User: The target is a PEP-CTERM sorting domain-containing protein from Roseateles.

Target sequence: MFNLKTLAFAAALALASQASMAASFNFNGSIDAGGPLPVQAFSGQFSFDETLLSNSGEEFLNLSAWNLLAFGNNYSFDGTDATPRAAFFDGTLLGVEVSYSASTPAVAMISSPFGVADAYLVYRTAAGLDGTGSYTISAVPEPSSWAMSLAGILALGALARRRAIGQQR

Starting minibinder: GFFEFERWAEARIEQLRQRWRGLRQQLKDHPQENSPETRGQLAAIAEETRAIQRAQLVSRRAYAAWLASQ

A model of the two together, with the target as the first chain:
Amino acid sequence: MFNLKTLAFAAALALASQASMAASFNFNGSIDAGGPLPVQAFSGQFSFDETLLSNSGEEFLNLSAWNLLAFGNNYSFDGTDATPRAAFFDGTLLGVEVSYSASTPAVAMISSPFGVADAYLVYRTAAGLDGTGSYTISAVPEPSSWAMSLAGILALGALARRRAIGQQR
Amino acid sequence: GFFEFERWAEARIEQLRQRWRGLRQQLKDHPQENSPETRGQLAAIAEETRAIQRAQLVSRRAYAAWLASQ
């Protein structure tokens, strides 16, 4: 036996459970031609806590996760020179700030006040030769939150039906 | 005034953006020229741009507050 208050509460709980405390992003790019290393793809992911954004003015938020796959290497969060950060202005993402000198090539990711399209990667080879790369950023879609919301509503409905059947006895 | 500052700020930021993109293109074309001087120029462009953006934020907030008080 279902009622509107039970269904409305389940829907509200499902909607609240979809609110993410962390935002996740992919980046995908290519090493620029003409440098010491050949054109090749690179990619990675990063996350930060969206609730820390004031959405006003210049902000740098510590990332909670970051990784980069480049040059056949896996650059990991715990190997960074300092905690990576995401840069924002008025809540608009400007790129990430990362420095990673513990591997060869060394890498850094640099944000731009002109917008995320102007953010870029730099690298330095063991021979001390520098080059650059370009990338784009895209949000990671939430896992099937609509399907999980529906499954939650159906599970709560099944429990309510089971209780109603038991009470009839 | 507010409108004169906004016009100047928009024009200056566009000039700085073009300088930034020019230096980035130079690094793409000649990556071996990634010198401390070139990196310093990129950093200075970014710092000036951020300073102008901070001033715009203050100016816009002050103007909005003045409008609300009319």

Every structure and binding outcome here is a computational prediction, not a measurement.

The first variant is Arg50Gln + Arg61Phe. Binder Arg50 salt-bridges target Glu58 and rests on Pro113; binder Arg61 hydrogen-bonds to target Ser56. What is expected relative to the starting baseline?

Model: Binding is likely impaired, so the baseline stays. Gln50 hydrogen-bonds to target Glu58, while Phe61 finds no steady partner. Either lost arginine could be responsible.

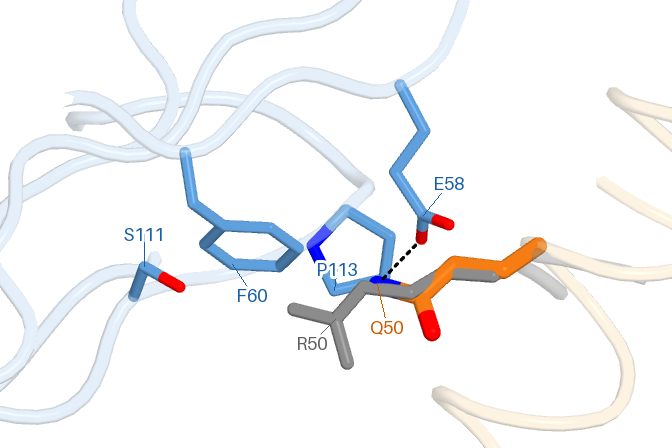
Arg50Gln beside target Glu58 and Pro113, with the old side chain gray, the new one orange and target residues blue. Each close-up shows one of several predicted models, with close polar atoms joined by dashes; the description keeps to bonds found in a majority of the models.

User: In Arg17Asn + Leu27Gly, the arginine lies against target Phe114 and the leucine grazes target Thr132. Does this variant hold on more tightly?

Model: Seemingly not; its predicted grip loosens. The model cannot place it confidently, so its contacts are unknown. Both new residues favor helices less, which might unsettle the first helix.

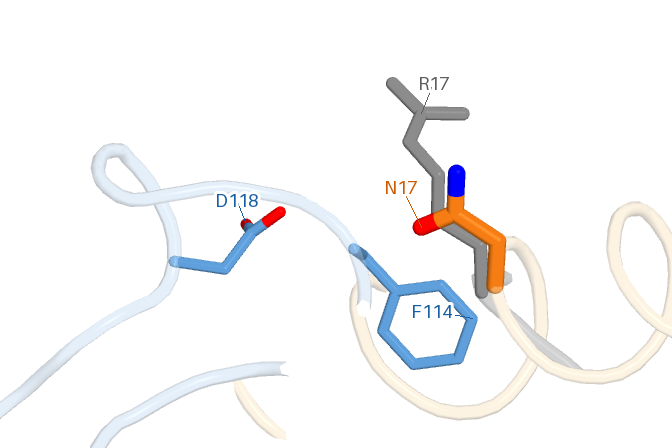
Arg17Asn near target Phe114 and Asp118.

User: Does Arg17Lys + Arg39Ile weaken binding? Arg17 touches target Phe114; Arg39, in the second helix, pairs with target Asp130 but sits near target Arg124.

Model: No, it is predicted to strengthen it greatly, and becomes the baseline. Lys17 keeps the Phe114 contact, and Ile39 brushes target Val122 and Asp130. Relieving repulsion from Arg124 may help, though neither substitution is tested alone.

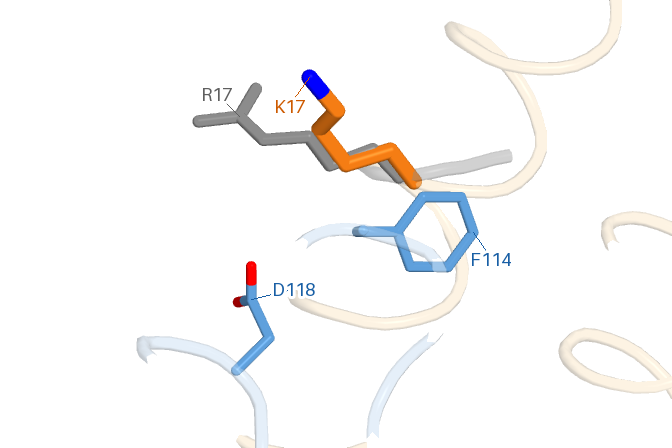
Arg17Lys near target Phe114 and Asp118.

User: Arg24 salt-bridges target Asp32, lies on Tyr120 and hydrogen-bonds to Thr132 and Ser134. Ser35 touches target Asp130. Is Arg24His + Ser35His stronger, weaker or unchanged?

Model: Weaker, by prediction. The histidines keep the Tyr120 and Asp130 contacts, but His24, shorter and mostly uncharged, loses the salt bridge and hydrogen bonds, a plausible cause.

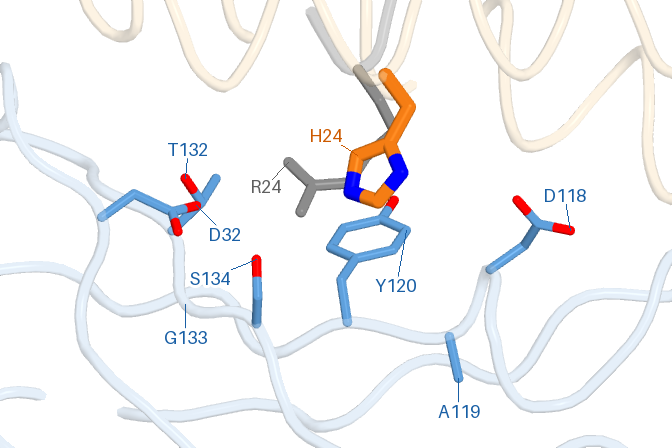
Arg24His among target Asp32, Tyr120, Thr132 and Ser134.

User: What is expected of Pro36Glu + Thr49Val? The proline skims target Arg124 and Asp130; the threonine sits on target Pro113 and Phe114.

Model: Binding likely improves, and both substitutions carry forward. Glu36 forms a salt bridge with Arg124. Val49 keeps threonine's contacts while replacing a hydroxyl with a methyl, which should suit those nonpolar rings. Either could supply the gain.

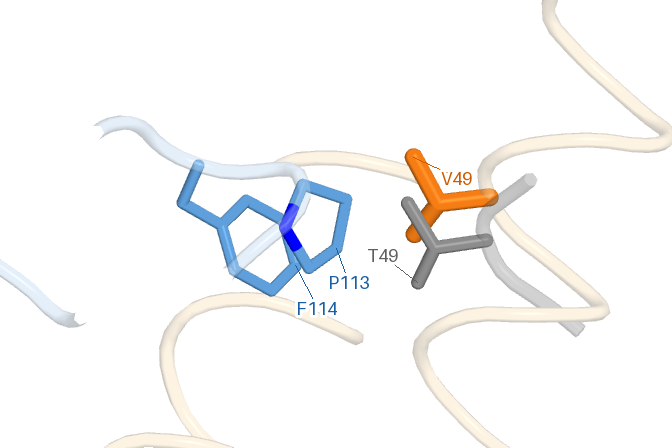
Thr49Val against target Pro113 and Phe114.

User: Lys17 rests on target Phe114, and Ile39 now on target Val122. Does Lys17Leu + Ile39Leu bind more tightly?

Model: Apparently not; the modelled grip loosens. Both contacts persist and Leu39 adds target Tyr120, but binder Arg24 loses hydrogen bonds to target Gly133 and Ser134. That indirect loss may outweigh the added packing.

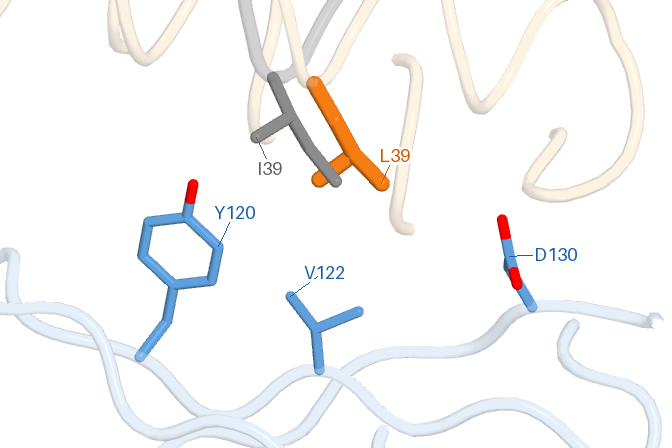
Ile39Leu near target Tyr120, Val122 and Asp130.

User: Ala46 touches target Pro113, and Arg54 salt-bridges target Glu58. Does Ala46Leu + Arg54Ala weaken binding?

Model: No, predicted binding looks unaffected, and the baseline stands. Leu46 also reaches target Phe114 and Tyr120, while Ala54 loses the bridge. The binder shifts, gaining backbone hydrogen bonds to target Ala33 and Gly34 but shedding other packing, so gains and losses may cancel.

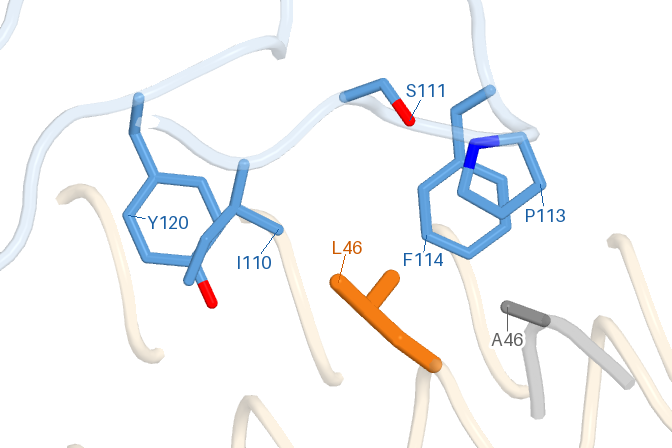
Ala46Leu near target Pro113, Phe114 and Tyr120.

User: Gln32, in the binder's loop, touches target Leu129 and hydrogen-bonds to Asp130's backbone. Gln53 lies on target Phe89. Is Gln32Asn + Gln53Arg stronger, weaker or unchanged?

Model: Stronger in the prediction, making it the baseline. The shorter Asn32 keeps both contacts and also nestles against Asp130. Arg53 stays on Phe89 and hydrogen-bonds to target Pro113's backbone. A snugger fit at either site could explain it.

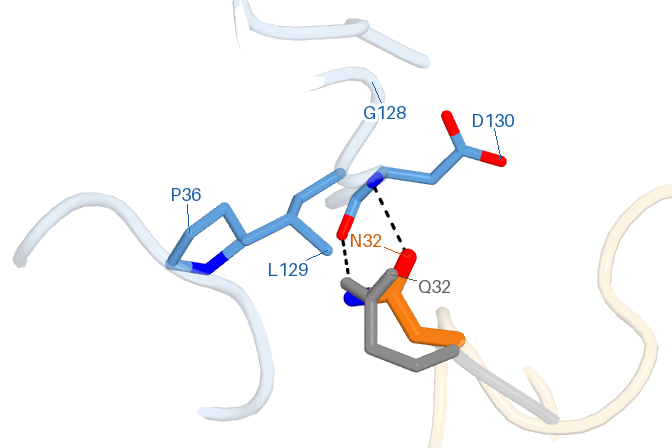
Gln32Asn beside target Leu129 and Asp130.

User: Glu36 pairs with target Arg124, and Ile39 touches target Val122. How should Glu36Gln + Ile39Met compare?

Model: Binding is likely comparable, and the baseline is kept. Gln36 only grazes Arg124, while Met39 maintains the Val122 contact. The salt bridge seems dispensable, unless methionine compensates.

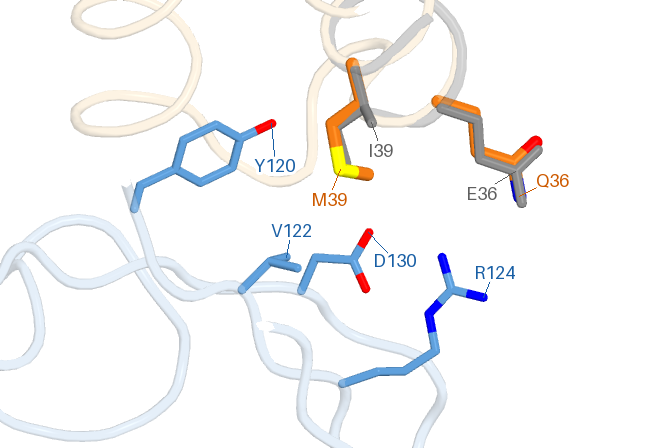
Ile39Met and Glu36Gln near target Val122 and Arg124.

User: Does Glu36Pro + Arg50Glu grip more tightly? The original residues salt-bridge target Arg124 and Glu58, respectively.

Model: Seemingly not; the predicted grip loosens greatly. Both bridges vanish, and Glu50 puts a negative charge beside Glu58. Repulsion probably adds to the loss of attraction.

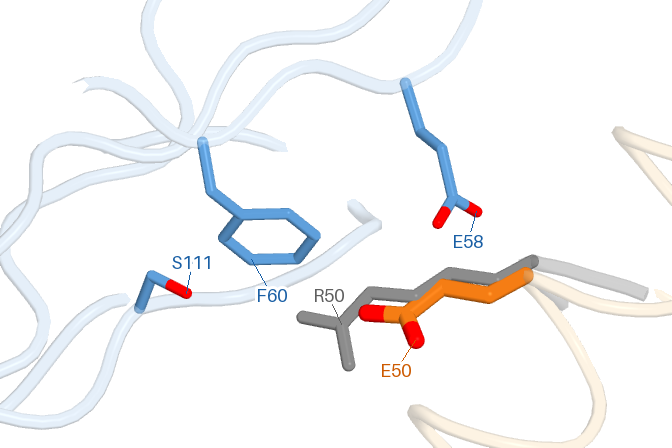
Arg50Glu near target Glu58 and Phe60.

User: Asn32 holds target Leu129 and Asp130, and Glu36 pairs with target Arg124. Does Asn32Gln + Glu36Pro weaken binding?

Model: Yes, greatly, the model predicts. Gln32 loses the backbone hydrogen bond, Pro36 has no steady partner, and binder Pro31 leaves target Asp130 and Gly131. The loop appears to loosen, although earlier baselines tolerated both residues, so context seems to matter.

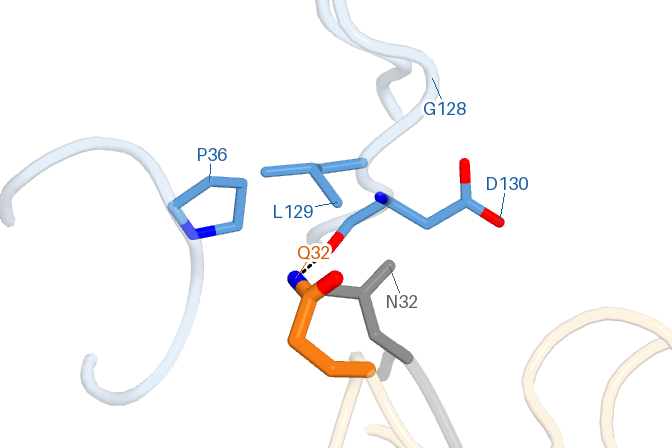
Asn32Gln near target Pro36, Leu129 and Asp130.

User: Lys28 rests on target Asp32, and Ala46 on target Pro113. Is Lys28Gln + Ala46Val stronger, weaker or unchanged?

Model: A weaker binder is predicted. Both contacts survive, but the binder's Leu27, Ser35 and Glu36 lose interactions with target Tyr120, Asp130 and Arg124, respectively. The local contacts don't explain why.

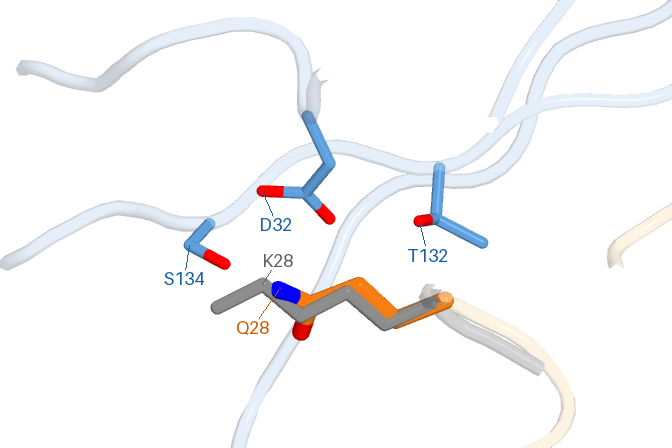
Lys28Gln near target Asp32, Thr132 and Ser134.

User: Arg50 pairs with target Glu58, and Leu57 skims target Gly57. What is expected of Arg50Asn + Leu57Arg?

Model: Binding is likely similar, leaving the baseline in place. Asn50 only brushes target Glu58 and Pro113, while Arg57 settles on Gly57. Either the bridge is optional or the new arginine offsets its loss.

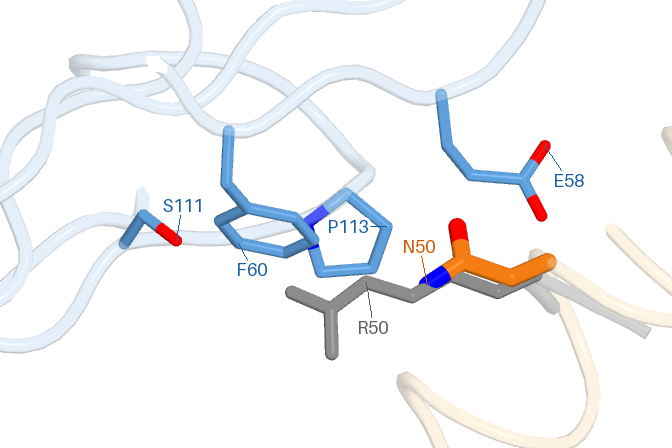
Arg50Asn near target Glu58 and Pro113.

User: Does Glu36Gln + Arg50Asp hold on more tightly? It replaces the salt-bridge partners of target Arg124 and Glu58.

Model: Apparently not; predicted binding weakens. Gln36 makes only glancing contacts, and Asp50 sits near the like-charged Glu58. Since Gln36 was tolerated alongside Met39, the aspartate is the likelier cause.

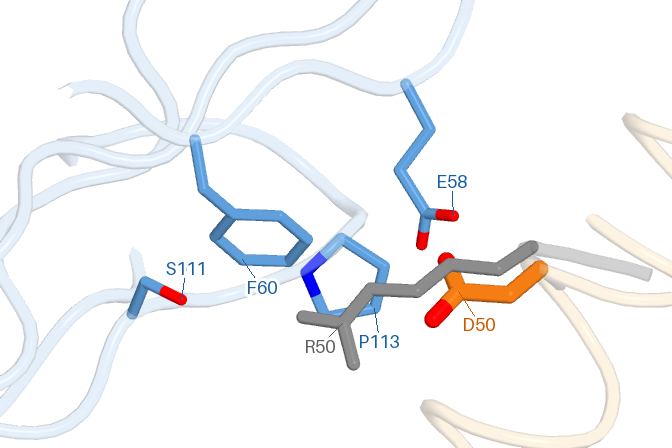
Arg50Asp near target Glu58 and Phe60.

User: Arg24 engages target Asp32, Tyr120 and Gly133's backbone; Arg50 pairs with target Glu58. Does Arg24Trp + Arg50Lys weaken binding?

Model: Yes, it is expected to. Lys50 preserves its salt bridge. Trp24 lies against target Ile110, Tyr120, Val122 and Thr132, but loses arginine's polar bonds, while binder Trp20 and Leu27 leave Tyr120. Bulk seems a poor replacement for those bonds.

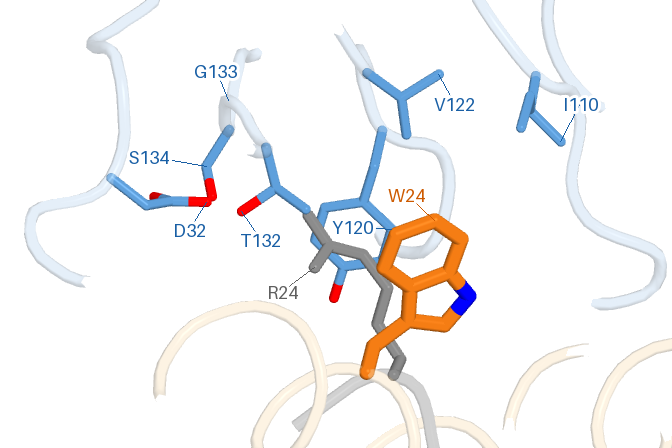
Arg24Trp among target Asp32, Ile110, Tyr120, Val122 and Thr132.

User: Asn32 holds target Leu129 and Asp130, and Leu57 grazes target Gly57. Is Asn32Lys + Leu57Thr stronger, weaker or unchanged?

Model: Much weaker, by prediction. Thr57 still grazes Gly57, but Lys32 merely skims target Gly35 and Pro36, and binder Pro31 leaves target Asp130 and Gly131. Losing the loop's backbone hydrogen bond probably matters most.

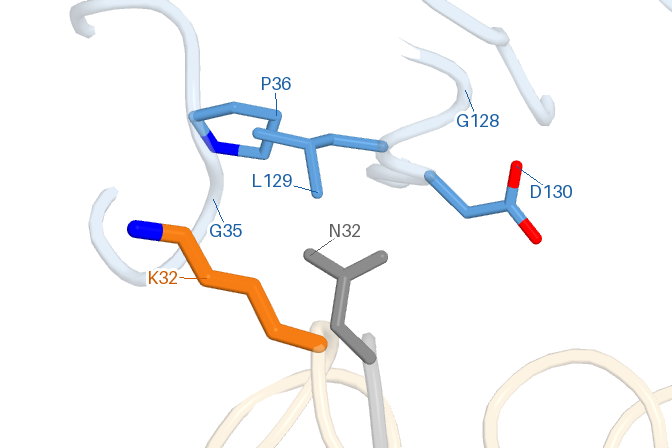
Asn32Lys near target Gly35, Pro36, Leu129 and Asp130.

User: Leu16 brushes target Phe114, and Ala46 touches target Pro113. How should Leu16Val + Ala46Pro fare?

Model: Binding is likely greatly impaired. Both new residues touch the same partners, yet binder Leu27 and Pro31 lose target contacts farther away. A mid-helix proline may distort the second helix, though valine could contribute.

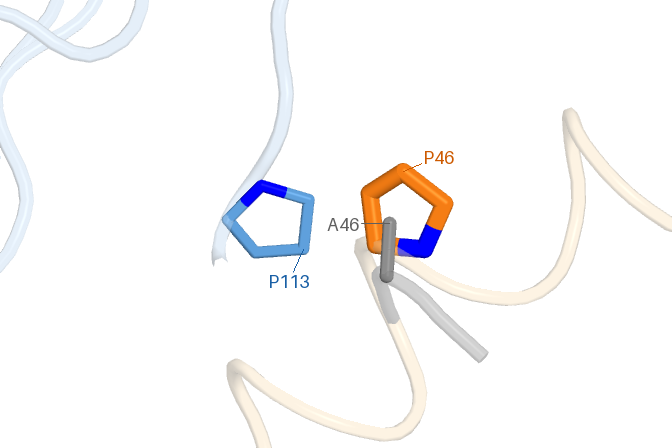
Ala46Pro against target Pro113.

User: Which design is best overall?

Model: The baseline carrying Arg17Lys + Gln32Asn + Pro36Glu + Arg39Ile + Thr49Val + Gln53Arg. It is predicted to bind far better than the start, with a confidently modelled interface.

Final sequence: GFFEFERWAEARIEQLKQRWRGLRQQLKDHPNENSEETIGQLAAIAEEVRAIRRAQLVSRRAYAAWLASQ

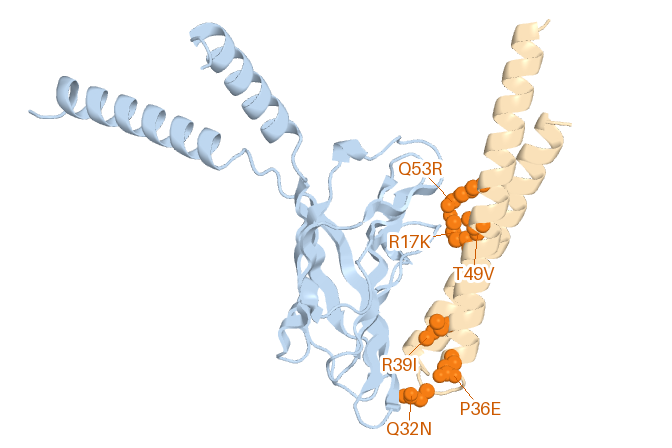
The final complex, with the target pale blue, the binder pale orange and side chains that differ from the start as orange spheres.

User: What does this target want from a binder?

Model: The predictions favor nonpolar packing around target Pro113, Phe114 and Tyr120, supplied by binder Ile13, Trp20, Leu27, Leu42, Ile45, Ala46, Val49 and the stem of Lys17. Position 39 does well with isoleucine or methionine against target Val122.

Around that patch, they favor binder Arg24 for target Asp32, Asn32 for the target's Asp130 backbone, and Arg53 across target Phe89. Binder Arg21 pairs with target Asp118 but is untested. The salt bridges from binder positions 36, 50 and 54 each disappear in some variant without a net predicted cost.

They disfavor acidic residues at binder position 50, histidine or tryptophan at 24, lysine at 32, a return to proline at 36, and helix breakers at 27 or 46. Because every substitution comes paired with another, these individual preferences remain inferences.